# Designing an Antibody Against a Basic, Greasy Patch on an ArsR-Type Domain

The chemical problem here was a surface with two characters. On one side, the target crowded lysines and arginines together; on the other, it exposed leucines and an isoleucine. A binder had to answer positive charge and cover greasy surface at once. The target was an HTH arsR-type domain-containing protein from Nitrososphaerota, and the binder was an antibody Fv, with a heavy and a light chain. Nothing was measured in a laboratory: the structures were computed, and each effect was called from a structure prediction model's own score for the interface.

Target sequence: MIPEQKIAELSNIFNALGNETRLKILLIASQNDRPLHIKAYARLLKKRYSAVYRHISILHRAGLVTIYEVGRSRVVALRKGLDIGTLIRALASVGIITDE

Starting design: VH: EVKLEESGGGLVQPGGSMKLSCVASGFTFSDYEMNWVRQSPEKGLEWVAEIFSEEDGGGTHYAESVKGRFTISRDDSKSSVYLQMNNLRPEDTGIYYCTREHDVLIDYWGQGTLVTVSA VL: DIVLTQSPASLAVSLGQRATISCRASESVELAGLVGLNWFQQKPGQPPKLLIYSASNLASGVPARFSGSGSGTDFSLNIHPMEEDDIAMYFCQQLLSLSLTFGGGTKLEIK

A model of the two together, with the target as the first chain:
């Protein structure tokens, strides 16, 4: 059913999603039309810059976000075409989470 | 007890230079991001510059109004942060506060040092 | 940059009454239910002091008569009951842009 090479990719994606802070980063990124600098995520989440940078790096390695350099700042946006709402609905449709 | 003590302010002519110092005590200075924020009657509170801790990469960022003229630096062995101000303009006049940022909150401010740029 | 507009610029309130100070942001400072807006108090001759963070959380040592509310672009600071110790300038601050910005301030006095 699922190709063997896809199992490793899925594992990396689910590992990246399996953290409350990283889910919040994805939600922040999904609600903003413009990339935010990493410090803004840190400020909103009230976490140290280094901790948020590490979480963003994990999301980036999993292909869920893109990191851009603008001047001396690093900004983060969702991967193009990623729809967090669709992911949440899929989990609800299989009964893993509620629609609420 | 957290203390931030600024020094180095005074009167300077337009085009001149000045270096502000801030000595910190009561906390592990090297763990914290530091900022300069200035205050004037005309513009109110204005963020000027930040410097990250070494653990966070030591990066510096500046308000557009001071970019290229001001340089923030730190010396963790002296628990000190500095602001080198060059090519000063009358609009740079104000009280300059050294601030500590803990978990992204500016939670402590020094008493400030007055910088006056006037002919 | 995000512009913060405070109103009123000056406010006089009788002892024991409610003081309300408004802050409006030029764009939302709330994303995913997280709010990047703080309030500072500056008493005469003193530096600013953190009063409220994340719109509604009291900083350490701040009396319960202070409260904050709001969402998105519209926020309020409330003081009830007003006391003499509350005579100060009050500033809001946004945290979303790299260039931190402050509101223009509201001077609060006893009527």
């Amino acid at each position: 059913m699922i190709p063997e090479q896809k199992i490793a990719e899925l594992s990396n994606i689910f590992n990246a999603l399996g953290n409350e802070t990283r889910l919040k980063i994805l939600l922040i990124a999904s609600q903003n039309d413009r990339p935010l600098h990493i410090k803004a995520y840190a400020r909103l989440l009230k976490k140290r810059y280094s901790a948020v940078y590490r979480h963003i790096s994990i999301l980036h390695r999993a292909g869920l976000v893109t990191i851009y350099e603008v001047g001396r700042s690093r900004v983060v946006a969702l991967r193009k075409g990623l729809d967090i709402g669709t992911l949440i609905r899929a989990l609800a449709s299989v009964g893993i989470i509620t629609d609420e | 007890e957290v203390k931030l003590e600024e020094s180095g302010g005074g009167l300077v002519q337009p085009g001149g230079s000045m270096k502000l110092s801030c000595v910190a005590s009561g906390f592990t200075f090297s763990d914290y991001e530091m900022n300069w924020v200035r205050q004037s009657p005309e513009k109110g509170l204005e963020w000027v510059a930040e410097i990250f801790s070494e653990e966070d990469g030591g990066g510096t960022h500046y308000a557009e109004s001071v970019k290229g003229r001001f340089t923030i630096s730190r010396d963790d062995s002296k628990s000190s942060v500095y602001l080198q101000m060059n090519n000063l303009r009358p609009e740079d006049t104000g009280i300059y506060y050294c601030t500590r940022e803990h978990d992204v909150l500016i939670d402590y401010w020094g008493q400030g040092t007055l910088v006056t740029v006037s002919a | 940059d995000i512009v913060l507009t405070q109103s009123p610029a000056s406010l006089a309130v009788s002892l024991g009454q409610r003081a309300t100070i408004s802050c409006r942001a030029s764009e939302s400072v709330e994303l995913a239910g997280l709010v990047g807006l703080n309030w500072f108090q500056q008493k005469p001759g003193q530096p600013p002091k953190l009063l409220i963070y994340s719109a509604s959380n009291l900083a350490s040592g701040v009396p319960a008569r202070f409260s904050g509310s709001g969402s998105g672009t519209d926020f309020s600071l409330n003081i009830h009951p007003m006391e003499e110790d509350d005579i100060a300038m009050y500033f809001c601050q946004q945290l979303l842009s790299l260039s931190l910005t402050f509101g223009g301030g509201t001077k609060l006095e006893i009527k």

Residues are numbered sequentially along each chain, not by an antibody scheme. In the starting model, the heavy chain faced much of the basic side. Its Glu33 and Glu101 formed salt bridges with target Lys39, and its Glu55 formed one with target Arg48. The light chain covered the greasy side, where its Leu31, Ala32 and Leu34 lay over target Leu27, Ile28, Leu44 and Leu45. Light-chain Leu95 and Leu96 sat nearby, against target Arg43 and Leu44.

## 1. Heavy-chain Leu105Asp

The first variant carried heavy-chain Leu105Asp, in CDR-H3. Per the model, this mutation probably did not alter affinity for the target. Leu105 had made no steady target contact, whereas Asp105 formed a salt bridge with target Lys46. Meanwhile, light-chain Tyr53 lost its own contact with that lysine, which may have offset the new charge pairing. The starting design remained the best design so far.

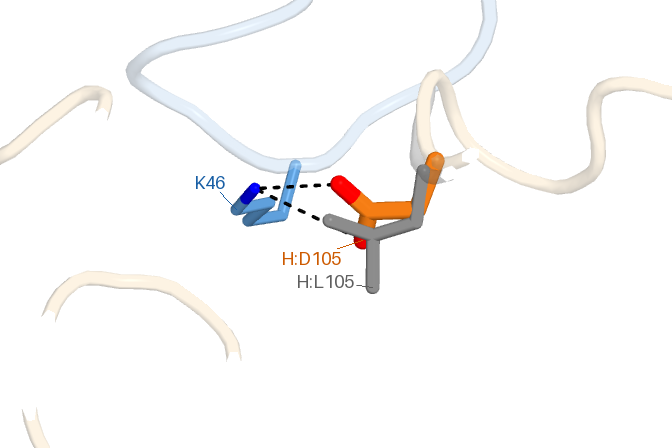
Heavy-chain Leu105Asp beside target Lys46, with the old side chain in gray, the new one in orange and the target residue in blue. Only one of the repeated predictions is pictured each time, with dashes for its possible hydrogen bonds; the description keeps to bonds found in a majority of the models.

## 2. Light-chain Leu31Tyr

The next variant carried light-chain Leu31Tyr, in CDR-L1. Here is the call: predicted binding was up. Leu31 had already rested on target Ile28, Gln31, Asn32 and Leu44. Tyr31 kept all four and added Leu36. A larger, aromatic side chain probably suited this mixed patch by covering more of it. The mutation was carried forward.

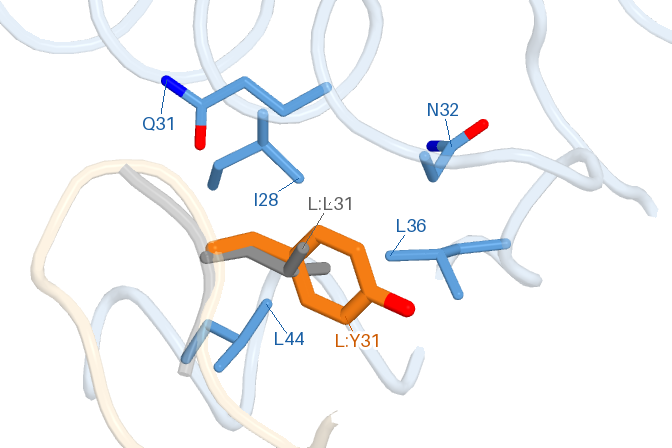
Light-chain Leu31Tyr with target Ile28, Gln31, Asn32, Leu36 and Leu44.

## 3. Heavy-chain Asp56Glu

This variant carried heavy-chain Asp56Glu, in CDR-H2. Predicted affinity class: unaltered. Asp56 had touched target Tyr49 and hydrogen-bonded to Ser50, through both that residue's backbone and its side chain. Glu56 still lay against both residues and hydrogen-bonded to the backbone of each. The two acids share a charge and differ little in size, which may be why the exchange was neutral. Asp56 stayed.

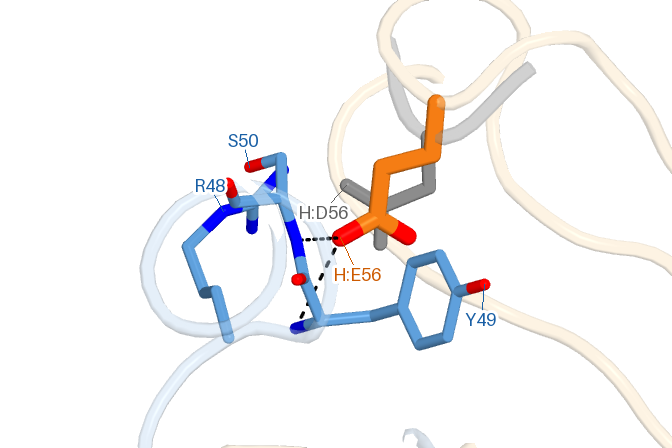
Heavy-chain Asp56Glu with target Arg48, Tyr49 and Ser50.

## 4. Light-chain Tyr31Ala

The talk returns to light-chain position 31, now with Tyr31Ala. Per the model, this mutation probably lowered affinity for the target. Tyr31 had reached five target residues: Ile28, Gln31, Asn32, Leu36 and Leu44. Ala31 kept only Ile28. The likely reason is size, since alanine is too small to cover the patch. Tyr31 stayed in the best design so far.

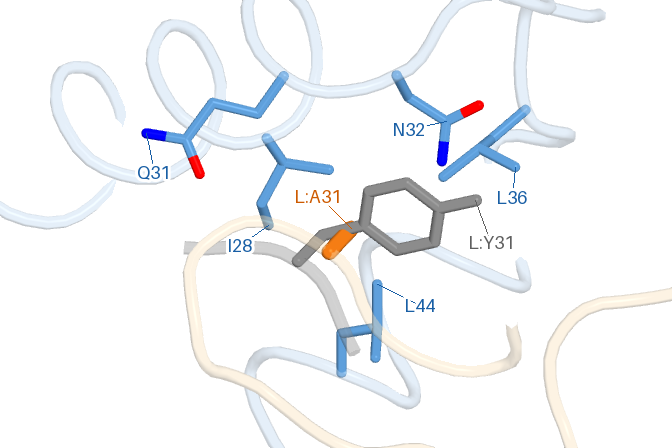
Light-chain Tyr31Ala with target Ile28, Gln31, Asn32, Leu36 and Leu44.

## 5. Heavy-chain Glu55Ile and Val104His

This variant paired two heavy-chain mutations, Glu55Ile in CDR-H2 and Val104His in CDR-H3. Here is the call for the pair: predicted binding was up. Glu55 gave up its salt bridge with target Arg48, though Ile55 still lay against that arginine. Val104 had rested on target Ala42, Arg43 and Lys46. His104 kept those contacts and hydrogen-bonded to the backbone of Ala42 and Lys47. Those new polar contacts may have helped, but the pair was never split, so neither mutation earns the credit alone. Both were carried forward.

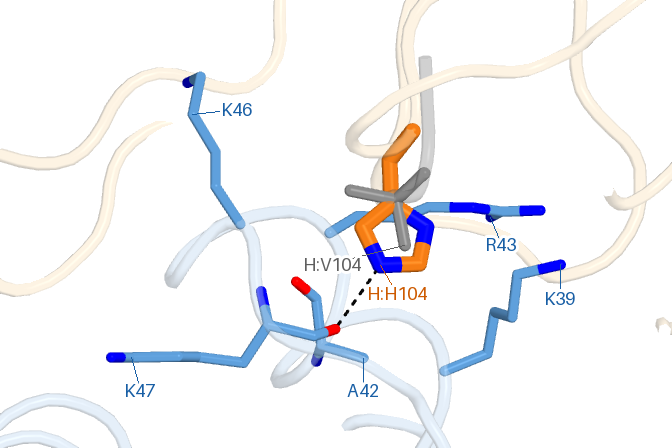
Heavy-chain Val104His with target Lys39, Ala42, Arg43, Lys46 and Lys47.

## 6. Light-chain Tyr31Phe and Leu95Pro

Two light-chain mutations came together here: Tyr31Phe in CDR-L1 and Leu95Pro in CDR-L3. Predicted affinity class for the pair: compromised. Phe31 touched the same five target residues as Tyr31, and Pro95 kept Leu95's contacts with target Arg43. Elsewhere, light-chain Ser97 lost its backbone hydrogen bond to Arg43, while heavy-chain Glu101 gained a salt bridge with it. These mixed changes do not clearly explain the drop, nor do they show which mutation caused it. Neither was kept.

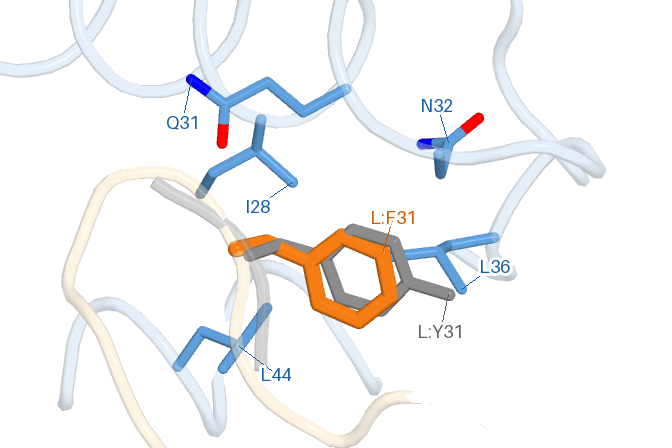
Light-chain Tyr31Phe with target Ile28, Gln31, Asn32, Leu36 and Leu44.

## 7. Light-chain Glu27Asp and Ala32Gly

This variant combined Glu27Asp and Ala32Gly, both in CDR-L1 of the light chain. Per the model, the pair probably lowered affinity for the target. Asp27 preserved the salt bridge that Glu27 had made with target Arg34. Gly32 kept the backbone hydrogen bond to target Gln31 but lost Ala32's contacts with Leu27 and Ile28. Losing that small nonpolar side chain may have contributed, though the pair leaves the matter open. The best design so far was unchanged.

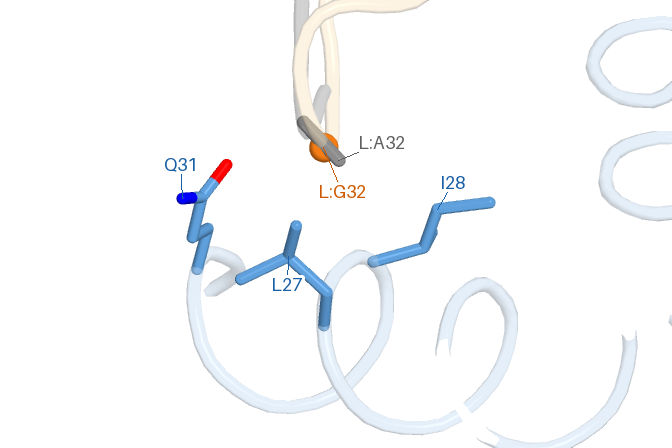
Light-chain Ala32Gly with target Leu27, Ile28 and Gln31.

## 8. Heavy-chain Asp103Ser

Back in CDR-H3, this variant carried heavy-chain Asp103Ser. Here is the call: predicted binding was flat. Asp103 had only grazed target Lys46, while Ser103 rested on Lys47. Around it, heavy-chain Glu50 lost a salt bridge with target Lys39, and heavy-chain Glu101 gained one with Arg43. One charge pairing may have roughly replaced the other. Asp103 stayed.

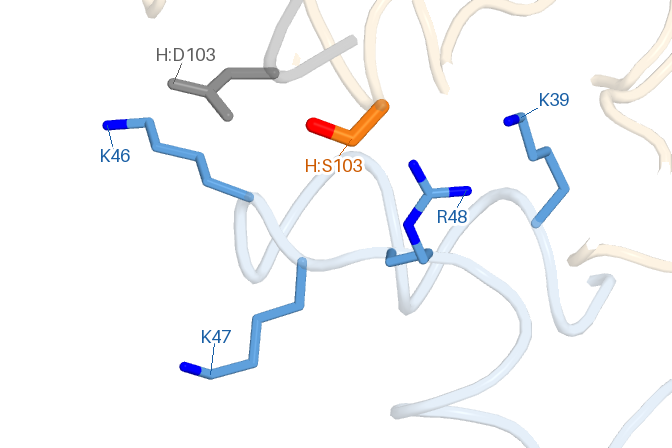
Heavy-chain Asp103Ser with target Lys39, Lys46, Lys47 and Arg48.

## 9. Light-chain Leu95Asn and Leu96Ala

Two neighboring CDR-L3 positions changed together in this variant: light-chain Leu95Asn and Leu96Ala. Predicted affinity class for the pair: severely compromised, a large drop. Leu95 had lain against target Arg43 and made a backbone hydrogen bond to it, while Leu96 had covered Leu36 and Leu44. In the variant, the model could not place either new residue with confidence. Asparagine is polar and alanine is small, so the pair probably gave up too much greasy contact. Both leucines stayed.

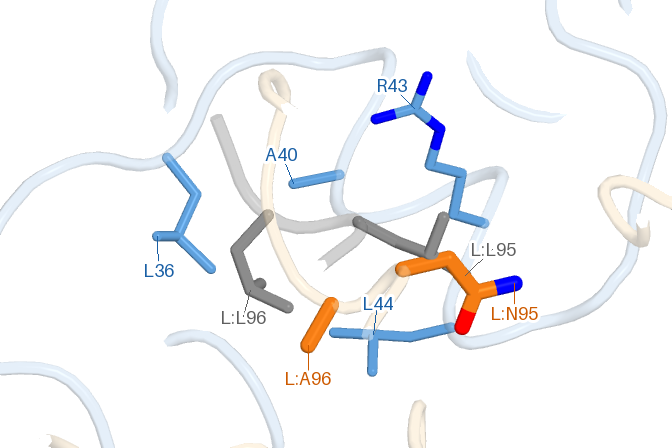
Light-chain Leu95Asn and Leu96Ala with target Leu36, Ala40, Arg43 and Leu44.

## 10. Light-chain Leu100Gln

The same loop supplied the next variant, light-chain Leu100Gln. Per the model, this mutation probably did not alter affinity for the target. Leu100 had rested against target Arg43, and Gln100 did too. The two side chains are similar in size, which may be why the arginine tolerated either. Leu100 was retained.

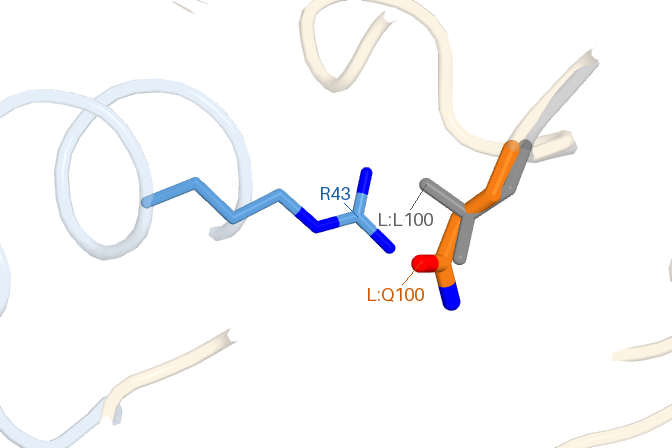
Light-chain Leu100Gln with target Arg43.

## 11. Light-chain Tyr31Leu and Leu96Ile

This variant restored the starting residue at one light-chain position, with Tyr31Leu, and added Leu96Ile. Here is the call for the pair: predicted binding was down. Tyr31 and Leu96 had both touched target Leu36, but neither Leu31 nor Ile96 did. Light-chain Leu34 gained contact with Ile28. Weaker cover over greasy Leu36 is a plausible cause, though the two mutations cannot be separated. The best design so far kept Tyr31 and Leu96.

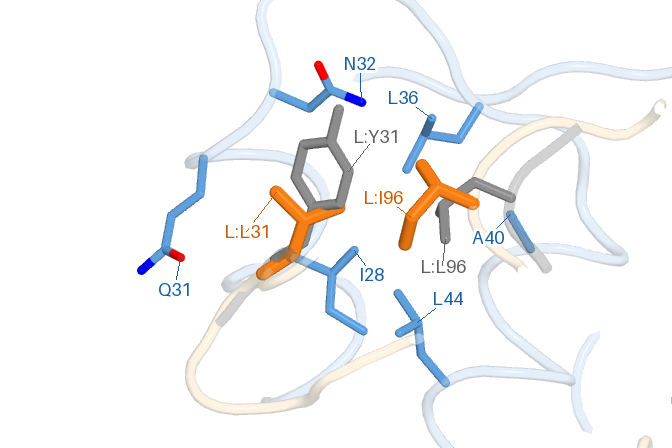
Light-chain Tyr31Leu and Leu96Ile with target Ile28, Gln31, Asn32, Leu36, Ala40 and Leu44.

## 12. Light-chain Leu34Ala

Here a single CDR-L1 residue changed, by light-chain Leu34Ala. Predicted affinity class: compromised. Both Leu34 and Ala34 touched target Leu44, so the list of contacts alone says little. Alanine is smaller, however, and probably buried less greasy surface there. Heavy-chain His104 gained a contact with target Lys39, with no predicted net benefit. Leu34 stayed.

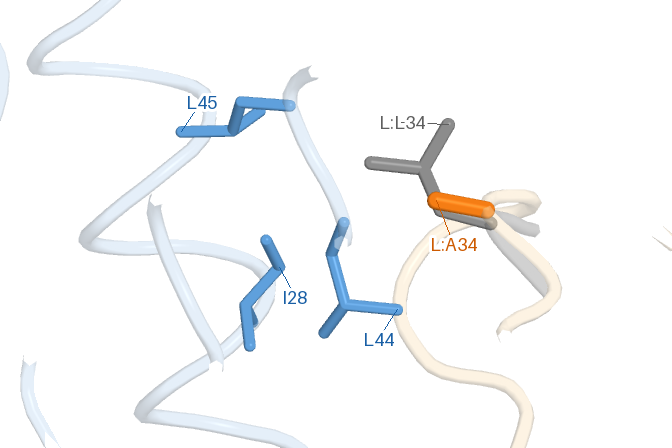
Light-chain Leu34Ala with target Ile28, Leu44 and Leu45.

## 13. Light-chain Leu98Val and Leu100Asp

This variant joined two light-chain mutations in CDR-L3, Leu98Val and Leu100Asp. Per the model, the pair probably lowered affinity for the target. Asp100 replaced Leu100's nonpolar contact with a salt bridge to target Arg43. Leu98 had only skimmed His37, Arg43 and Ser73; Val98 skimmed His37 and Ser73. Light-chain Ser97 also moved its backbone hydrogen bond from Arg43 to His37. The added charge pairing evidently did not secure a better prediction, and the contacts do not say which mutation did the harm. Neither was kept.

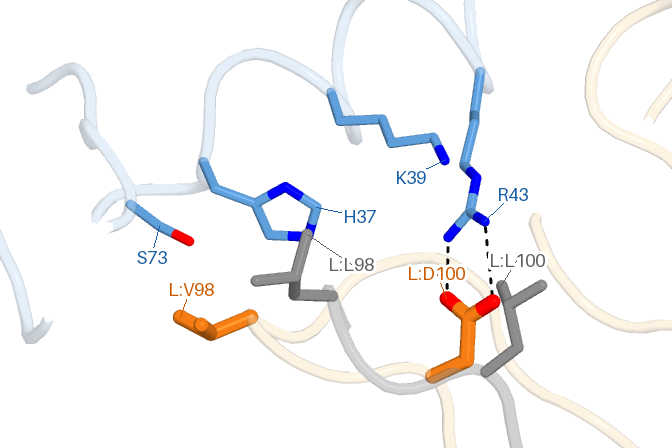
Light-chain Leu98Val and Leu100Asp with target His37, Lys39, Arg43 and Ser73.

## 14. Heavy-chain Ile55Leu

Next came heavy-chain Ile55Leu, in CDR-H2. Here is the call: predicted binding was flat. Ile55 had lain against target Arg48, and Leu55 did the same. These side chains are equally nonpolar and nearly equal in bulk, so an even result is unsurprising. The best design so far kept Ile55.

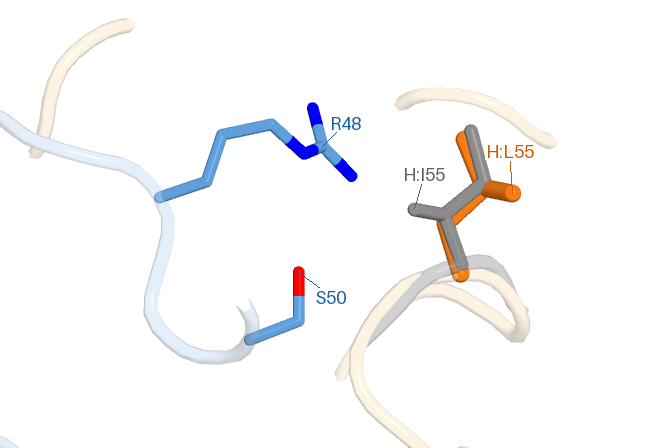
Heavy-chain Ile55Leu with target Arg48 and Ser50.

## 15. Light-chain Tyr31Ile

Light-chain position 31 came up again, alone this time, as Tyr31Ile. Predicted affinity class: compromised. Ile31 kept target Ile28 and Asn32 but lost the contacts Tyr31 had made with Gln31, Leu36 and Leu44. Light-chain Leu96 also lost Leu36. Isoleucine is greasy, but it is smaller than tyrosine and not aromatic, so it probably covered too little of the patch. Tyr31 stayed.

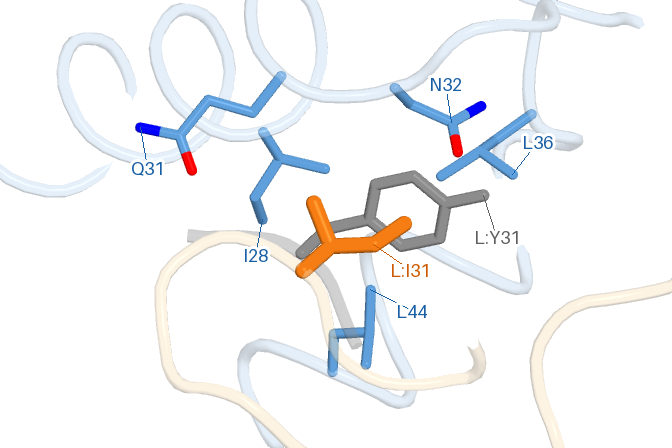
Light-chain Tyr31Ile with target Ile28, Gln31, Asn32, Leu36 and Leu44.

## 16. Heavy-chain Leu105Asp, revisited

The mutation from the first variant, heavy-chain Leu105Asp, was tried again, now alongside Tyr31, Ile55 and His104. Per the model, it probably boosted affinity for the target this time. Leu105 still had no steady target contact, and Asp105 again formed a salt bridge with target Lys46. Heavy-chain Asp103 also gained a backbone hydrogen bond to Lys46, while light-chain Ser54 lost its hydrogen bond there. Opposite charges suit each other, but that salt bridge had appeared in the neutral first test too. The changed surroundings may therefore matter, in a way the contacts do not settle. Asp105 was carried forward.

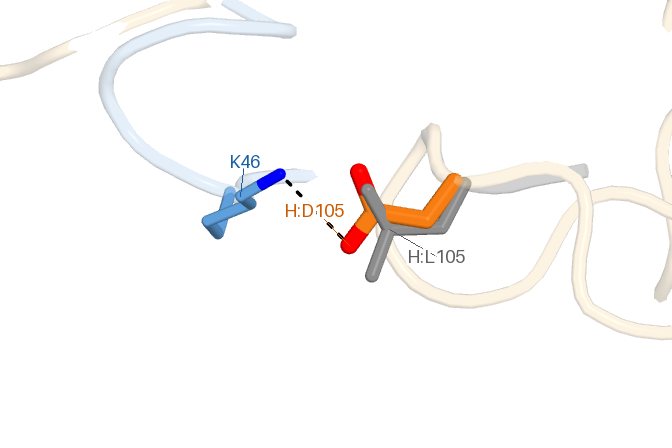
Heavy-chain Leu105Asp with target Lys46.

## 17. Heavy-chain Ile55Leu and light-chain Ser97Asn

This variant paired heavy-chain Ile55Leu with light-chain Ser97Asn, in CDR-L3. Here is the call for the pair: predicted binding was flat. Ile55 and Leu55 each made only slight contact with target Arg48 and Ser50. Asn97 kept the hydrogen bond that Ser97's backbone had made to Arg43. Because that bond comes from the backbone, the side chain may matter little. Neither mutation was kept.

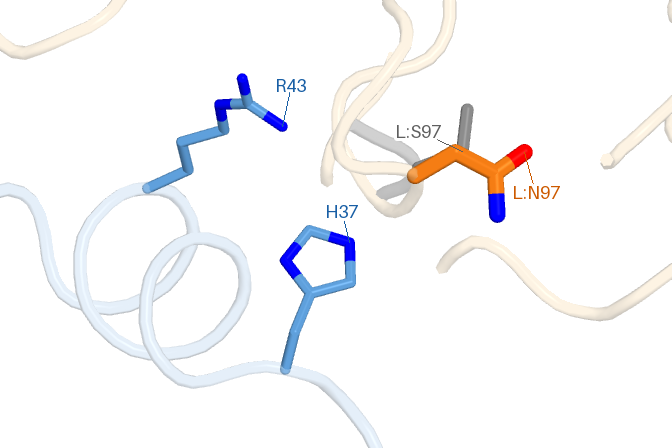
Light-chain Ser97Asn with target His37 and Arg43.

## The design that came out on top

The overall best was the variant that added heavy-chain Asp105. It differed from the start by light-chain Leu31Tyr and heavy-chain Glu55Ile, Val104His and Leu105Asp, and it was predicted to bind far better. Whether it truly binds remains unknown.

Final design: VH: EVKLEESGGGLVQPGGSMKLSCVASGFTFSDYEMNWVRQSPEKGLEWVAEIFSEIDGGGTHYAESVKGRFTISRDDSKSSVYLQMNNLRPEDTGIYYCTREHDHDIDYWGQGTLVTVSA VL: DIVLTQSPASLAVSLGQRATISCRASESVEYAGLVGLNWFQQKPGQPPKLLIYSASNLASGVPARFSGSGSGTDFSLNIHPMEEDDIAMYFCQQLLSLSLTFGGGTKLEIK

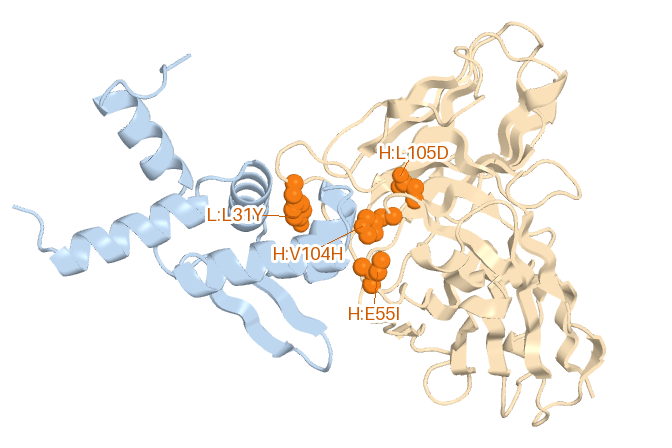
The whole final complex, with the target in pale blue, the binder in pale orange and the side chains that differ from the start as orange spheres.

## What this target wants from a binder

On the greasy side, the predictions favored a large aromatic residue at light-chain position 31. Tyrosine improved on leucine, while alanine and isoleucine each lost ground alone. Phenylalanine was tested only in a losing pair, so its verdict is open. Light-chain position 34 favored leucine over alanine. Light-chain Leu95 and Leu96 look important as a pair, since replacing them with asparagine and alanine brought the large predicted loss. Keeping Ala32 is also sensible, though its evidence comes from a pair.

On the basic side, the predictions favored acids where they can meet a lysine or arginine without displacing useful contacts. Heavy-chain Asp105 faced target Lys46, but its benefit appeared only in the later background. Heavy-chain position 56 accepted either acid beside target Tyr49 and Ser50. Heavy-chain position 55 accepted isoleucine or leucine against target Arg48, and His104 arrived with that isoleucine, so their shares of the gain remain unknown.

What to avoid, on this evidence, is trimming the light chain's greasy side chains, or assuming that any new salt bridge will pay. Light-chain Asp100 gained one with target Arg43, yet its pair was predicted to bind worse, while Leu100 and Gln100 ranked alike.